Single mutations in a nanobody (VHH) modelled against an actinomycete Rieske protein

The target is a Rieske (2Fe-2S) protein from Actinomycetes, possibly one domain of it: MPLGWHDLCPLKDLPEGRPVARRLGYIQLFVLRQGDGVTVLADRCPHLAGPLHQGRLVMEDGEACVVCPWHSSTFRLADGSVKHGPATAPAPVFETRIRRDGTIQVRPGLT
The binder is a nanobody, numbered sequentially along the chain, and it starts as: DVQLVESGGGLVQPGGSLRLSCAASESSDFYYNMAWYRQGPGEQRELVAVIYGLTYTQYADSVKGRFTISRDNAKNMVYLLMSNLRPEDTAVYYCNRVRAGPWGQGTQVTVSS

Modelled complex:
């Protein structure tokens, strides 16, 4: 994936509070709108590539998480870290920003 | 390129309050998810509070009901209002964009009688 910011989609095209899949080139992204904010992770579960956007959103210990629908690996939405296995690697994260015209931009997260 | 400067830390007694500030030098052409993190002695950095976009907030269980994250977009500021502070809240506090580095210097909060 090229460095720098990439246009993803308008914020208005996303349903409130329900994760969806979007593609950026050949990468499938988990995309969640929460009000005027957006969370983006790689959609393929690092365990065995289950579709995270089809998983359940849960609050656990005050942390928003997604539970993979295949084997219940659980990832923190804020940083993609594993809350519960069987996955052992984090879900890759994307930085997000929203331009004044409502366009969501993404880039690979660092750290 | 964003520069984030934390301030407002200090020494406070248990039960006390502090307001931390995060000044950002970013363009007003964009809105970012912003968060406060903290790192206690010998501990890993942990997420404390998040504000998604302009108004949607979430909190770690350990601070829920005691801490409030907010922002003032006109001043390009993010705040963490901490009340009913406990010794376990002692840490260096950092603000950052969610899923971003690098980290600033942070601001030390020490809760001690």
């Amino acid at each position: 994936m090229p460095l720098g910011w990439h246009d993803l989609c308008p914020l208005k095209d996303l349903p409130e509070g329900r994760p969806v899949a979007r593609r950026l080139g050949y990468i499938q992204l988990f995309v969640l709108r929460q009000g005027d904010g957006v969370t983006v992770l790689a959609d393929r579960c690092p365990h065995l590539a289950g579709p995270l956007h089809q998983g359940r959103l849960v609050m656990e210990d005050g942390e928003a998480c997604v539970v993979c629908p295949w084997h219940s690996s659980t990832f923190r939405l804020a940083d993609g870290s594993v809350k519960h296995g069987p996955a052992t690697a984090p879900a890759p994260v994307f930085e997000t920003r929203i331009r004044r015209d409502g366009t969501i931009q993404v880039r690979p997260g660092l750290t | 390129d964003v520069q984030l400067v934390e301030s407002g830390g200090g020494l406070v007694q248990p039960g006390g309050s502090l307001r931390l500030s995060c000044a950002a030098s970013e363009s007003s052409d964009f809105y970012y998810n912003m968060a406060w993190y903290r790192q206690g002695p010998g501990e890993q950095r942990e997420l404390v509070a998040v504000i998604y976009g302009l108004t949607y907030t979430q909190y770690a269980d350990s601070v829920k009901g005691r801490f409030t994250i907010s922002r003032d977009n006109a001043k390009n500021m993010v705040y963490l209002l901490m009340s009913n502070l406990r010794p376990e809240d002692t840490a260096v506090y950092y603000c950052n964009r969610v899923r971003a580095g690098p980290w600033g210097q942070g601001t030390q909060v020490t809760v001690s009688s």
Structures and outcomes here are computed, not measured: each mutation is judged by comparing the interface scores that a structure prediction model gives before and after it.

The first candidate carries Y32->I in CDR1. In the starting design, the binder's Y32 packs against W5 and R97 of the target and also hydrogen-bonds to that R97. With isoleucine the candidate is a much poorer predicted binder, so Y32 stays. The model finds no reliable placement for the new side chain. Isoleucine is greasy but has neither an aromatic ring nor a hydroxyl, which likely costs it both kinds of contact.

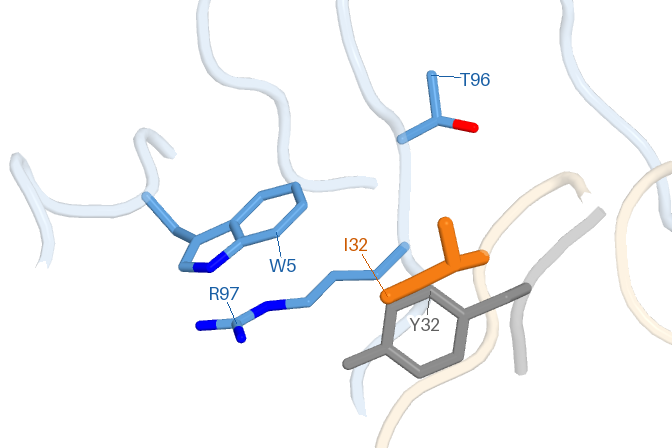
Y32->I in close-up, with the old side chain in gray, the new one in orange and the target's W5, T96 and R97 in blue. Here and below, any dashes link polar atoms that lie close in one sampled model; a bond that most other predictions lack is treated as absent in the text.

Next door in CDR1, the mutation is N33->I. The side chain of N33 hydrogen-bonds to the backbone of the target's V38. The modelled interaction gets far weaker, and the starting design remains the running best. Again the new residue has no dependable position. A purely hydrophobic side chain cannot replace asparagine's hydrogen bond, which is the probable reason.

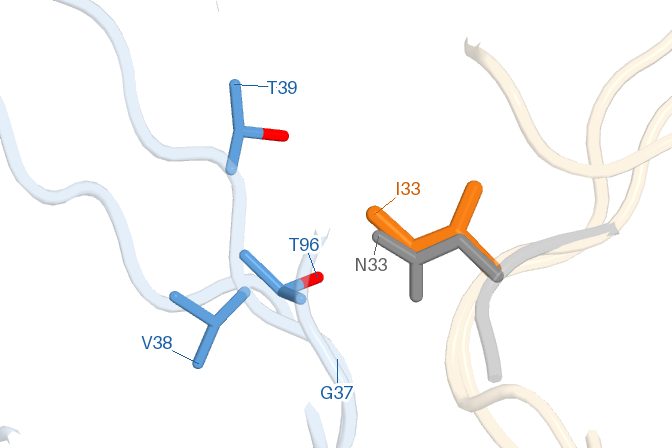
N33->I, laid onto the earlier design's pose, with the target's G37, V38, T39 and T96.

In CDR3, the candidate has G101->S. G101 makes only slight contact with the target's L110. Serine is predicted to diminish binding, and glycine is kept. The model does not place S101 with confidence, so the contacts say little about why. Perhaps there is simply little room for a side chain here.

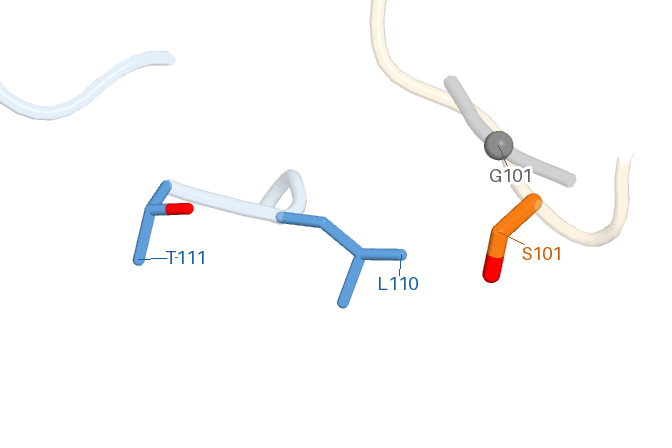
G101->S in close-up, with the target's L110 and T111.

The next mutation, Y56->F in CDR2, removes only a hydroxyl. Y56 packs on the target's Q34. Predicted binding is essentially unchanged, and the running best keeps its tyrosine. F56 packs on Q34 just as Y56 did, which suggests that the hydroxyl matters little at this spot.

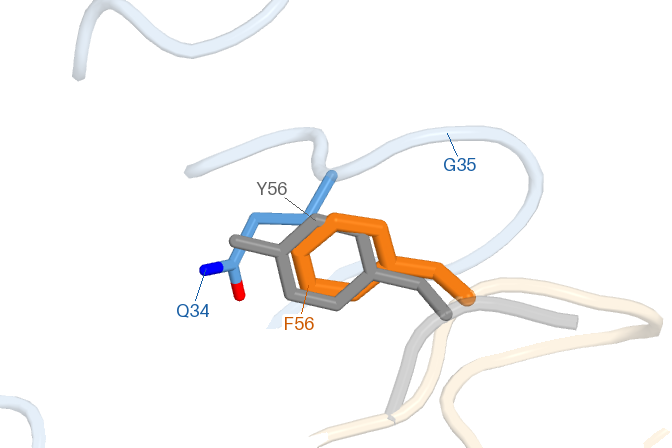
Y56->F in close-up, with the target's Q34 and G35.

Also in CDR2, Y52->R replaces an aromatic residue with a long, positively charged one. Y52 only grazes the target's Q34, D36, G37 and T39. This candidate is a better predicted binder and becomes the running best. R52 packs on G37 and T39 and hydrogen-bonds to T39. Nearby, the binder's T55 now hydrogen-bonds to D36 through both backbone and side chain, while L54 loses its packing on D36. Arginine's length and polarity probably let it use a polar stretch that tyrosine barely met.

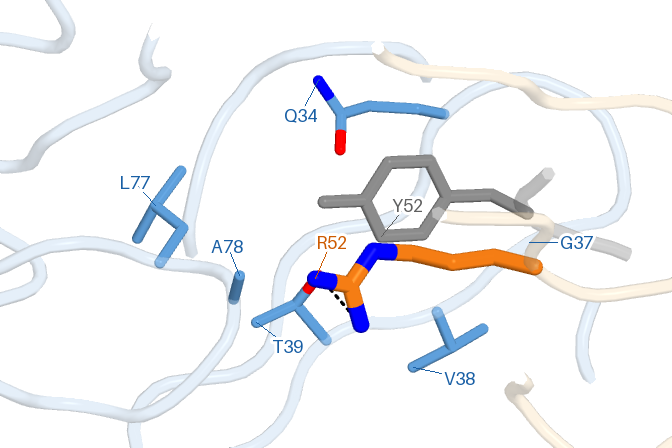
Y52->R in close-up, with the target's Q34, G37, V38, T39, L77 and A78.

With R52 in place, the next candidate adds G53->H. G53 lies lightly against the target's D36 and G37. The result is a poorer predicted binder, and G53 is retained, even though H53 makes many contacts: it packs on G37, V38, T96, R97 and I98 and hydrogen-bonds to T96 and to the backbone of V38. In exchange, the binder's N33 loses its own bond to V38, and L54 loses a backbone bond to D36. The larger side chain seems to displace contacts that were already doing useful work.

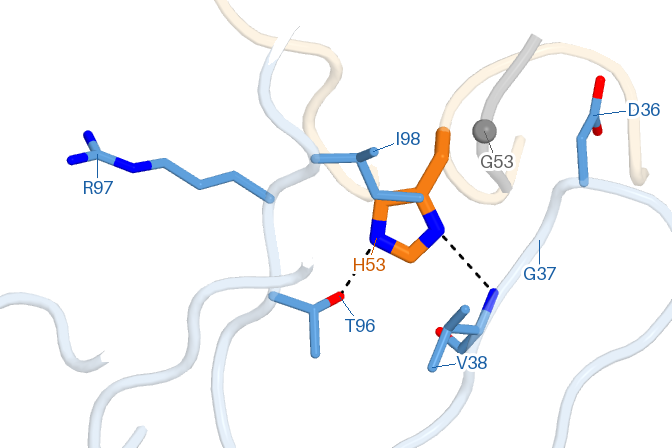
G53->H in close-up, with the target's D36, G37, V38, T96, R97 and I98.

Position 32 returns with Y32->L. The tyrosine still packs on the target's W5 and R97 and hydrogen-bonds to R97. Leucine is predicted to diminish binding severely, and Y32 stays. L32 keeps the packing on both residues but not the hydrogen bond. Hydrophobic contact alone therefore appears insufficient, and the polar, aromatic character of tyrosine is the likely difference.

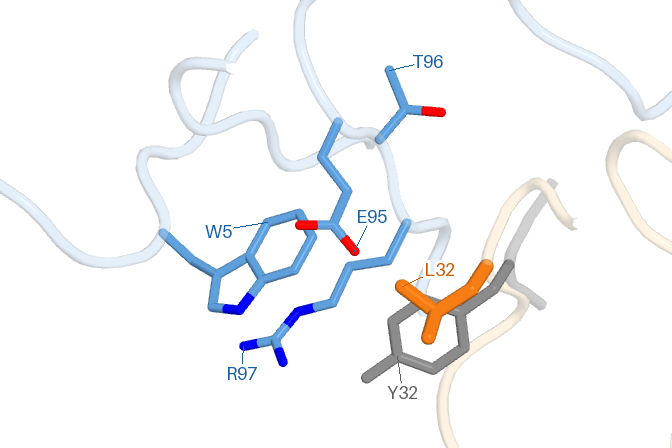
Y32->L in close-up, with the target's W5, E95, T96 and R97.

In CDR3, the mutation is R97->S, in the binder's own R97. This arginine sits near the target's R107, a like charge, though in the starting design it also formed a salt bridge with the target's E95. Without it, the modelled interaction becomes far weaker, and the arginine is kept. S97 does hydrogen-bond to E95, but serine is neutral. Losing a positive charge near an acidic residue is a plausible cause, and it would outweigh any relief from R107.

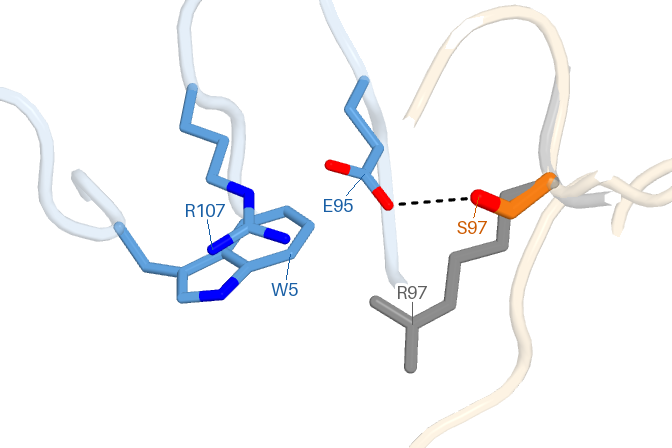
R97->S in close-up, with the target's W5, E95 and R107.

The next candidate tries N33->K. In the running best, the side chain of N33 hydrogen-bonds to the backbone of V38 and also to T96 of the target. Lysine gives a much poorer predicted binder, so asparagine remains. K33 has no settled position in the model. Isoleucine lacked polarity here, whereas lysine has it but is longer and charged. Together they suggest that the site favors a compact, neutral, polar side chain.

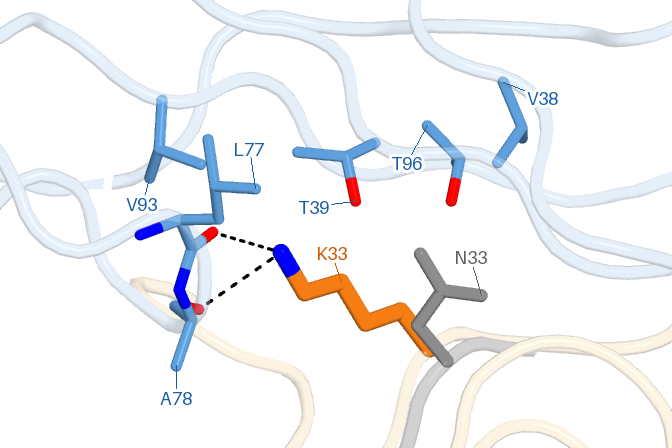
N33->K in close-up, with the target's V38, T39, L77, A78, V93 and T96.

Y32->P is a third change at that tyrosine, which still packs on W5 and R97 and hydrogen-bonds to R97. Proline makes a poorer predicted binder, and Y32 is kept once more. P32 packs on the target's T96 and I98 instead. Around it, the binder's D29 gives up its backbone pairing with R100 for a salt bridge with the target's R97, and F30 loses its packing on R97 and R99. Proline has neither ring nor hydroxyl to hold the original contacts, a shortfall it shares with isoleucine and leucine.

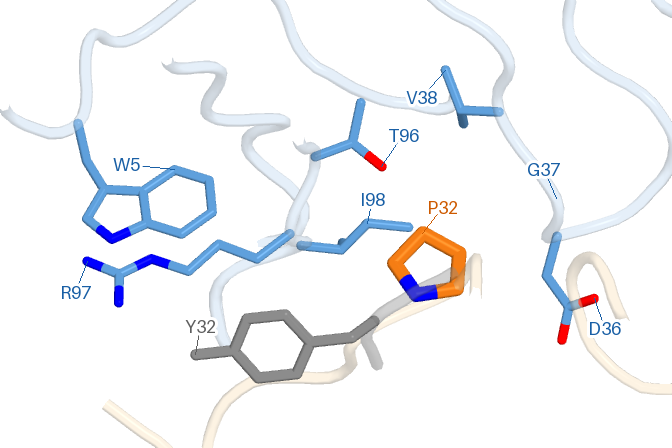
Y32->P in close-up, with the target's W5, D36, G37, V38, T96, R97 and I98.

A much larger residue is then tested in CDR3 with G101->F. The glycine hardly meets the target's L110. Phenylalanine is predicted to weaken binding, and the running best is unchanged. F101 does pack on L110, while the binder's R99 loses its packing on T111. Since small, polar serine also fares worse here, any side chain at all may be unwelcome, though two variants cannot settle that.

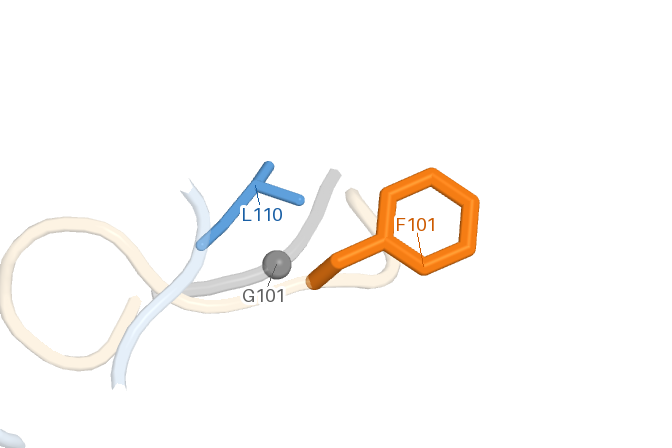
G101->F in close-up, with the target's L110.

In CDR1, D29->Y replaces an acidic residue whose backbone pairs with that of the target's R100. The candidate is a poorer predicted binder, and D29 stays. Y29 keeps the same backbone pairing, and the binder's R97 even gains a salt bridge with E95, so the listed contacts do not account for the loss. One possibility is that a negative charge helps beside the target's arginines.

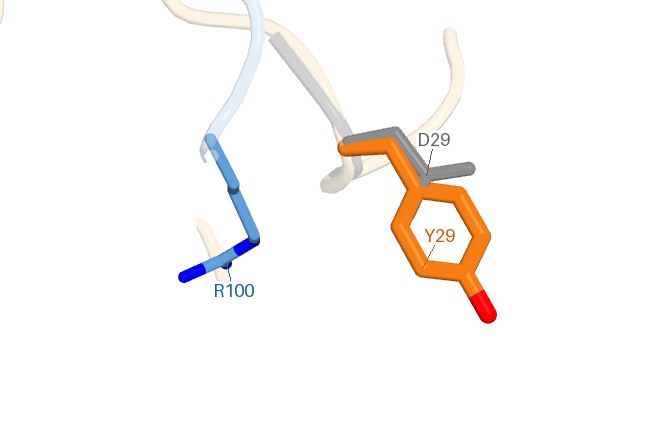
D29->Y in close-up, with the target's R100.

The binder's R99, in CDR3, is altered by R99->M. This arginine packs on the target's D79, V93 and T111, its side chain hydrogen-bonds to the backbone of D79, and its backbone pairs with L110. With methionine the modelled interaction gets weaker, and the arginine is retained. M99 still packs on D79 and V93 and keeps the L110 pairing, but the side-chain hydrogen bond is gone. An uncharged, nonpolar residue beside an aspartate is probably a poor exchange.

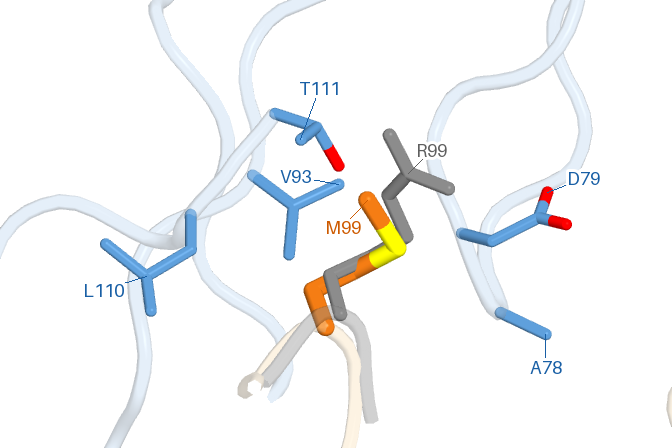
R99->M in close-up, with the target's A78, D79, V93, L110 and T111.

Position 56 is revisited with Y56->D. In the running best, Y56 packs on the target's Q34 and hydrogen-bonds to it. Aspartate is predicted to boost binding, and this candidate becomes the running best, now with R52 and D56. Oddly, D56 itself scarcely meets the target, coming only near Q34, D36 and G37. Elsewhere, the binder's N33 now packs on T96 and V50 packs on A78. These contacts do not clearly explain the gain, and D56 lies near an acidic D36, which should not attract it.

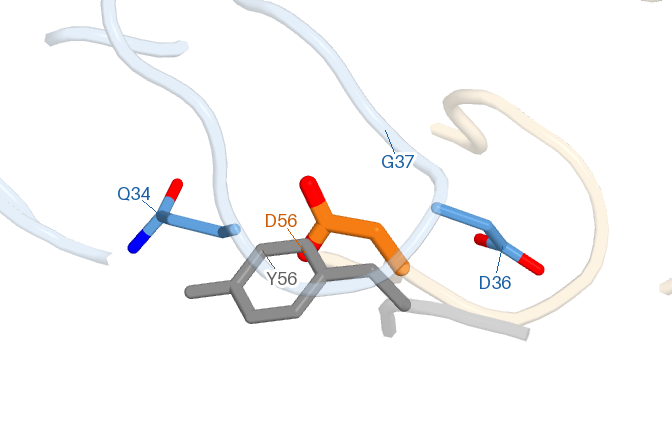
Y56->D in close-up, with the target's Q34, D36 and G37.

T55->S, again in CDR2, trims a methyl group. T55 hydrogen-bonds to the target's D36 through both backbone and side chain. The outcome is a tie with the running best, which keeps T55. S55 retains only the backbone bond. Meanwhile the binder's S28 and D29 gain polar contacts with the target's R100, which may offset the lost one.

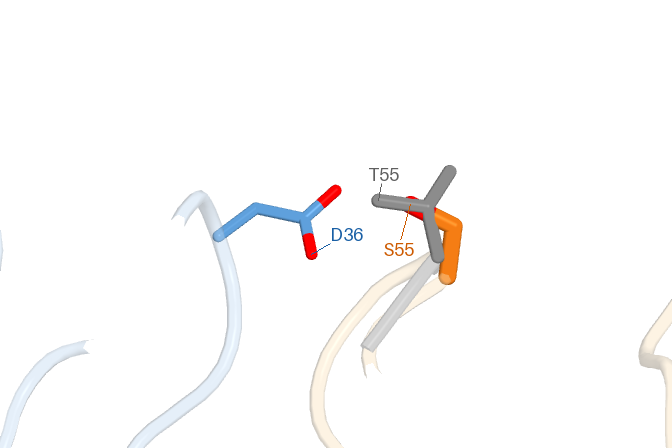
T55->S in close-up, with the target's D36.

The next mutation, Y31->E, falls in CDR1, where the backbone of Y31 pairs with that of the target's I98. Glutamate is a much poorer predicted binder, and tyrosine is kept. The model gives no trustworthy placement for E31. An acid near several target arginines might have been expected to help, so simple charge attraction does not explain this result.

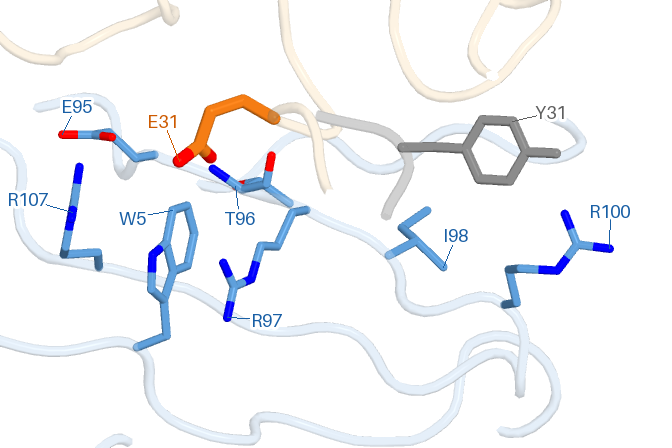
Y31->E, laid onto the earlier design's pose, with the target's W5, E95, T96, R97, I98, R100 and R107.

Y31->D puts the shorter acid at the same position, where the tyrosine pairs with I98 through its backbone. Binding is again predicted to diminish, and Y31 stays. D31 preserves the backbone pairing, so that contact cannot explain the loss. Both acids give up a large aromatic side chain, which may be what matters.

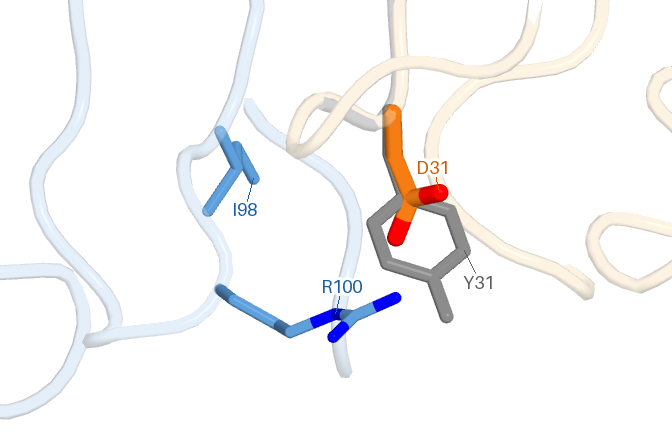
Y31->D in close-up, with the target's I98 and R100.

The best design overall therefore carries Y52->R and Y56->D, and it is a far better predicted binder than the start, with an interface modelled at moderate confidence: DVQLVESGGGLVQPGGSLRLSCAASESSDFYYNMAWYRQGPGEQRELVAVIRGLTDTQYADSVKGRFTISRDNAKNMVYLLMSNLRPEDTAVYYCNRVRAGPWGQGTQVTVSS

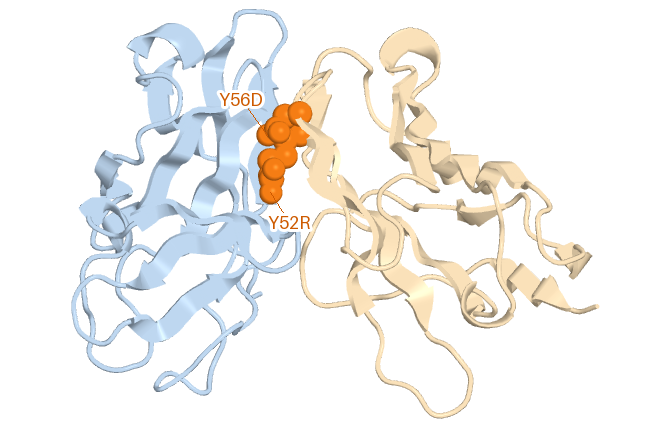
The whole final complex, with the target in pale blue, the binder in pale orange and the side chains that differ from the start as orange spheres.

What does this target want from a binder? The predictions favor a CDR1 that lies along the target's 96-100 stretch. There, position 32 needs a tyrosine, both aromatic and able to hydrogen-bond to R97, and position 33 needs a small, neutral, polar asparagine for V38 and T96. Aliphatic residues fail at 32, as do isoleucine and lysine at 33. Y31 and D29 are also best kept, although their backbone pairings do not show why.

In CDR2, a long, polar arginine at 52 suits G37 and T39. Position 53 favors glycine over histidine, while 55 accepts threonine or serine for D36. Position 56 tolerates loss of the tyrosine hydroxyl and gains from aspartate, for reasons that remain unclear.

In CDR3, the predictions favor keeping arginines at 97 and 99, near the acidic E95 and D79, and glycine at 101. Neither arginine is among the main contacts of the final model, and both were tested before D56 arrived, so their roles are less certain. The broader caution is that added contacts do not guarantee a gain: H53 and F101 both touch more of the target, yet both are predicted to bind less well.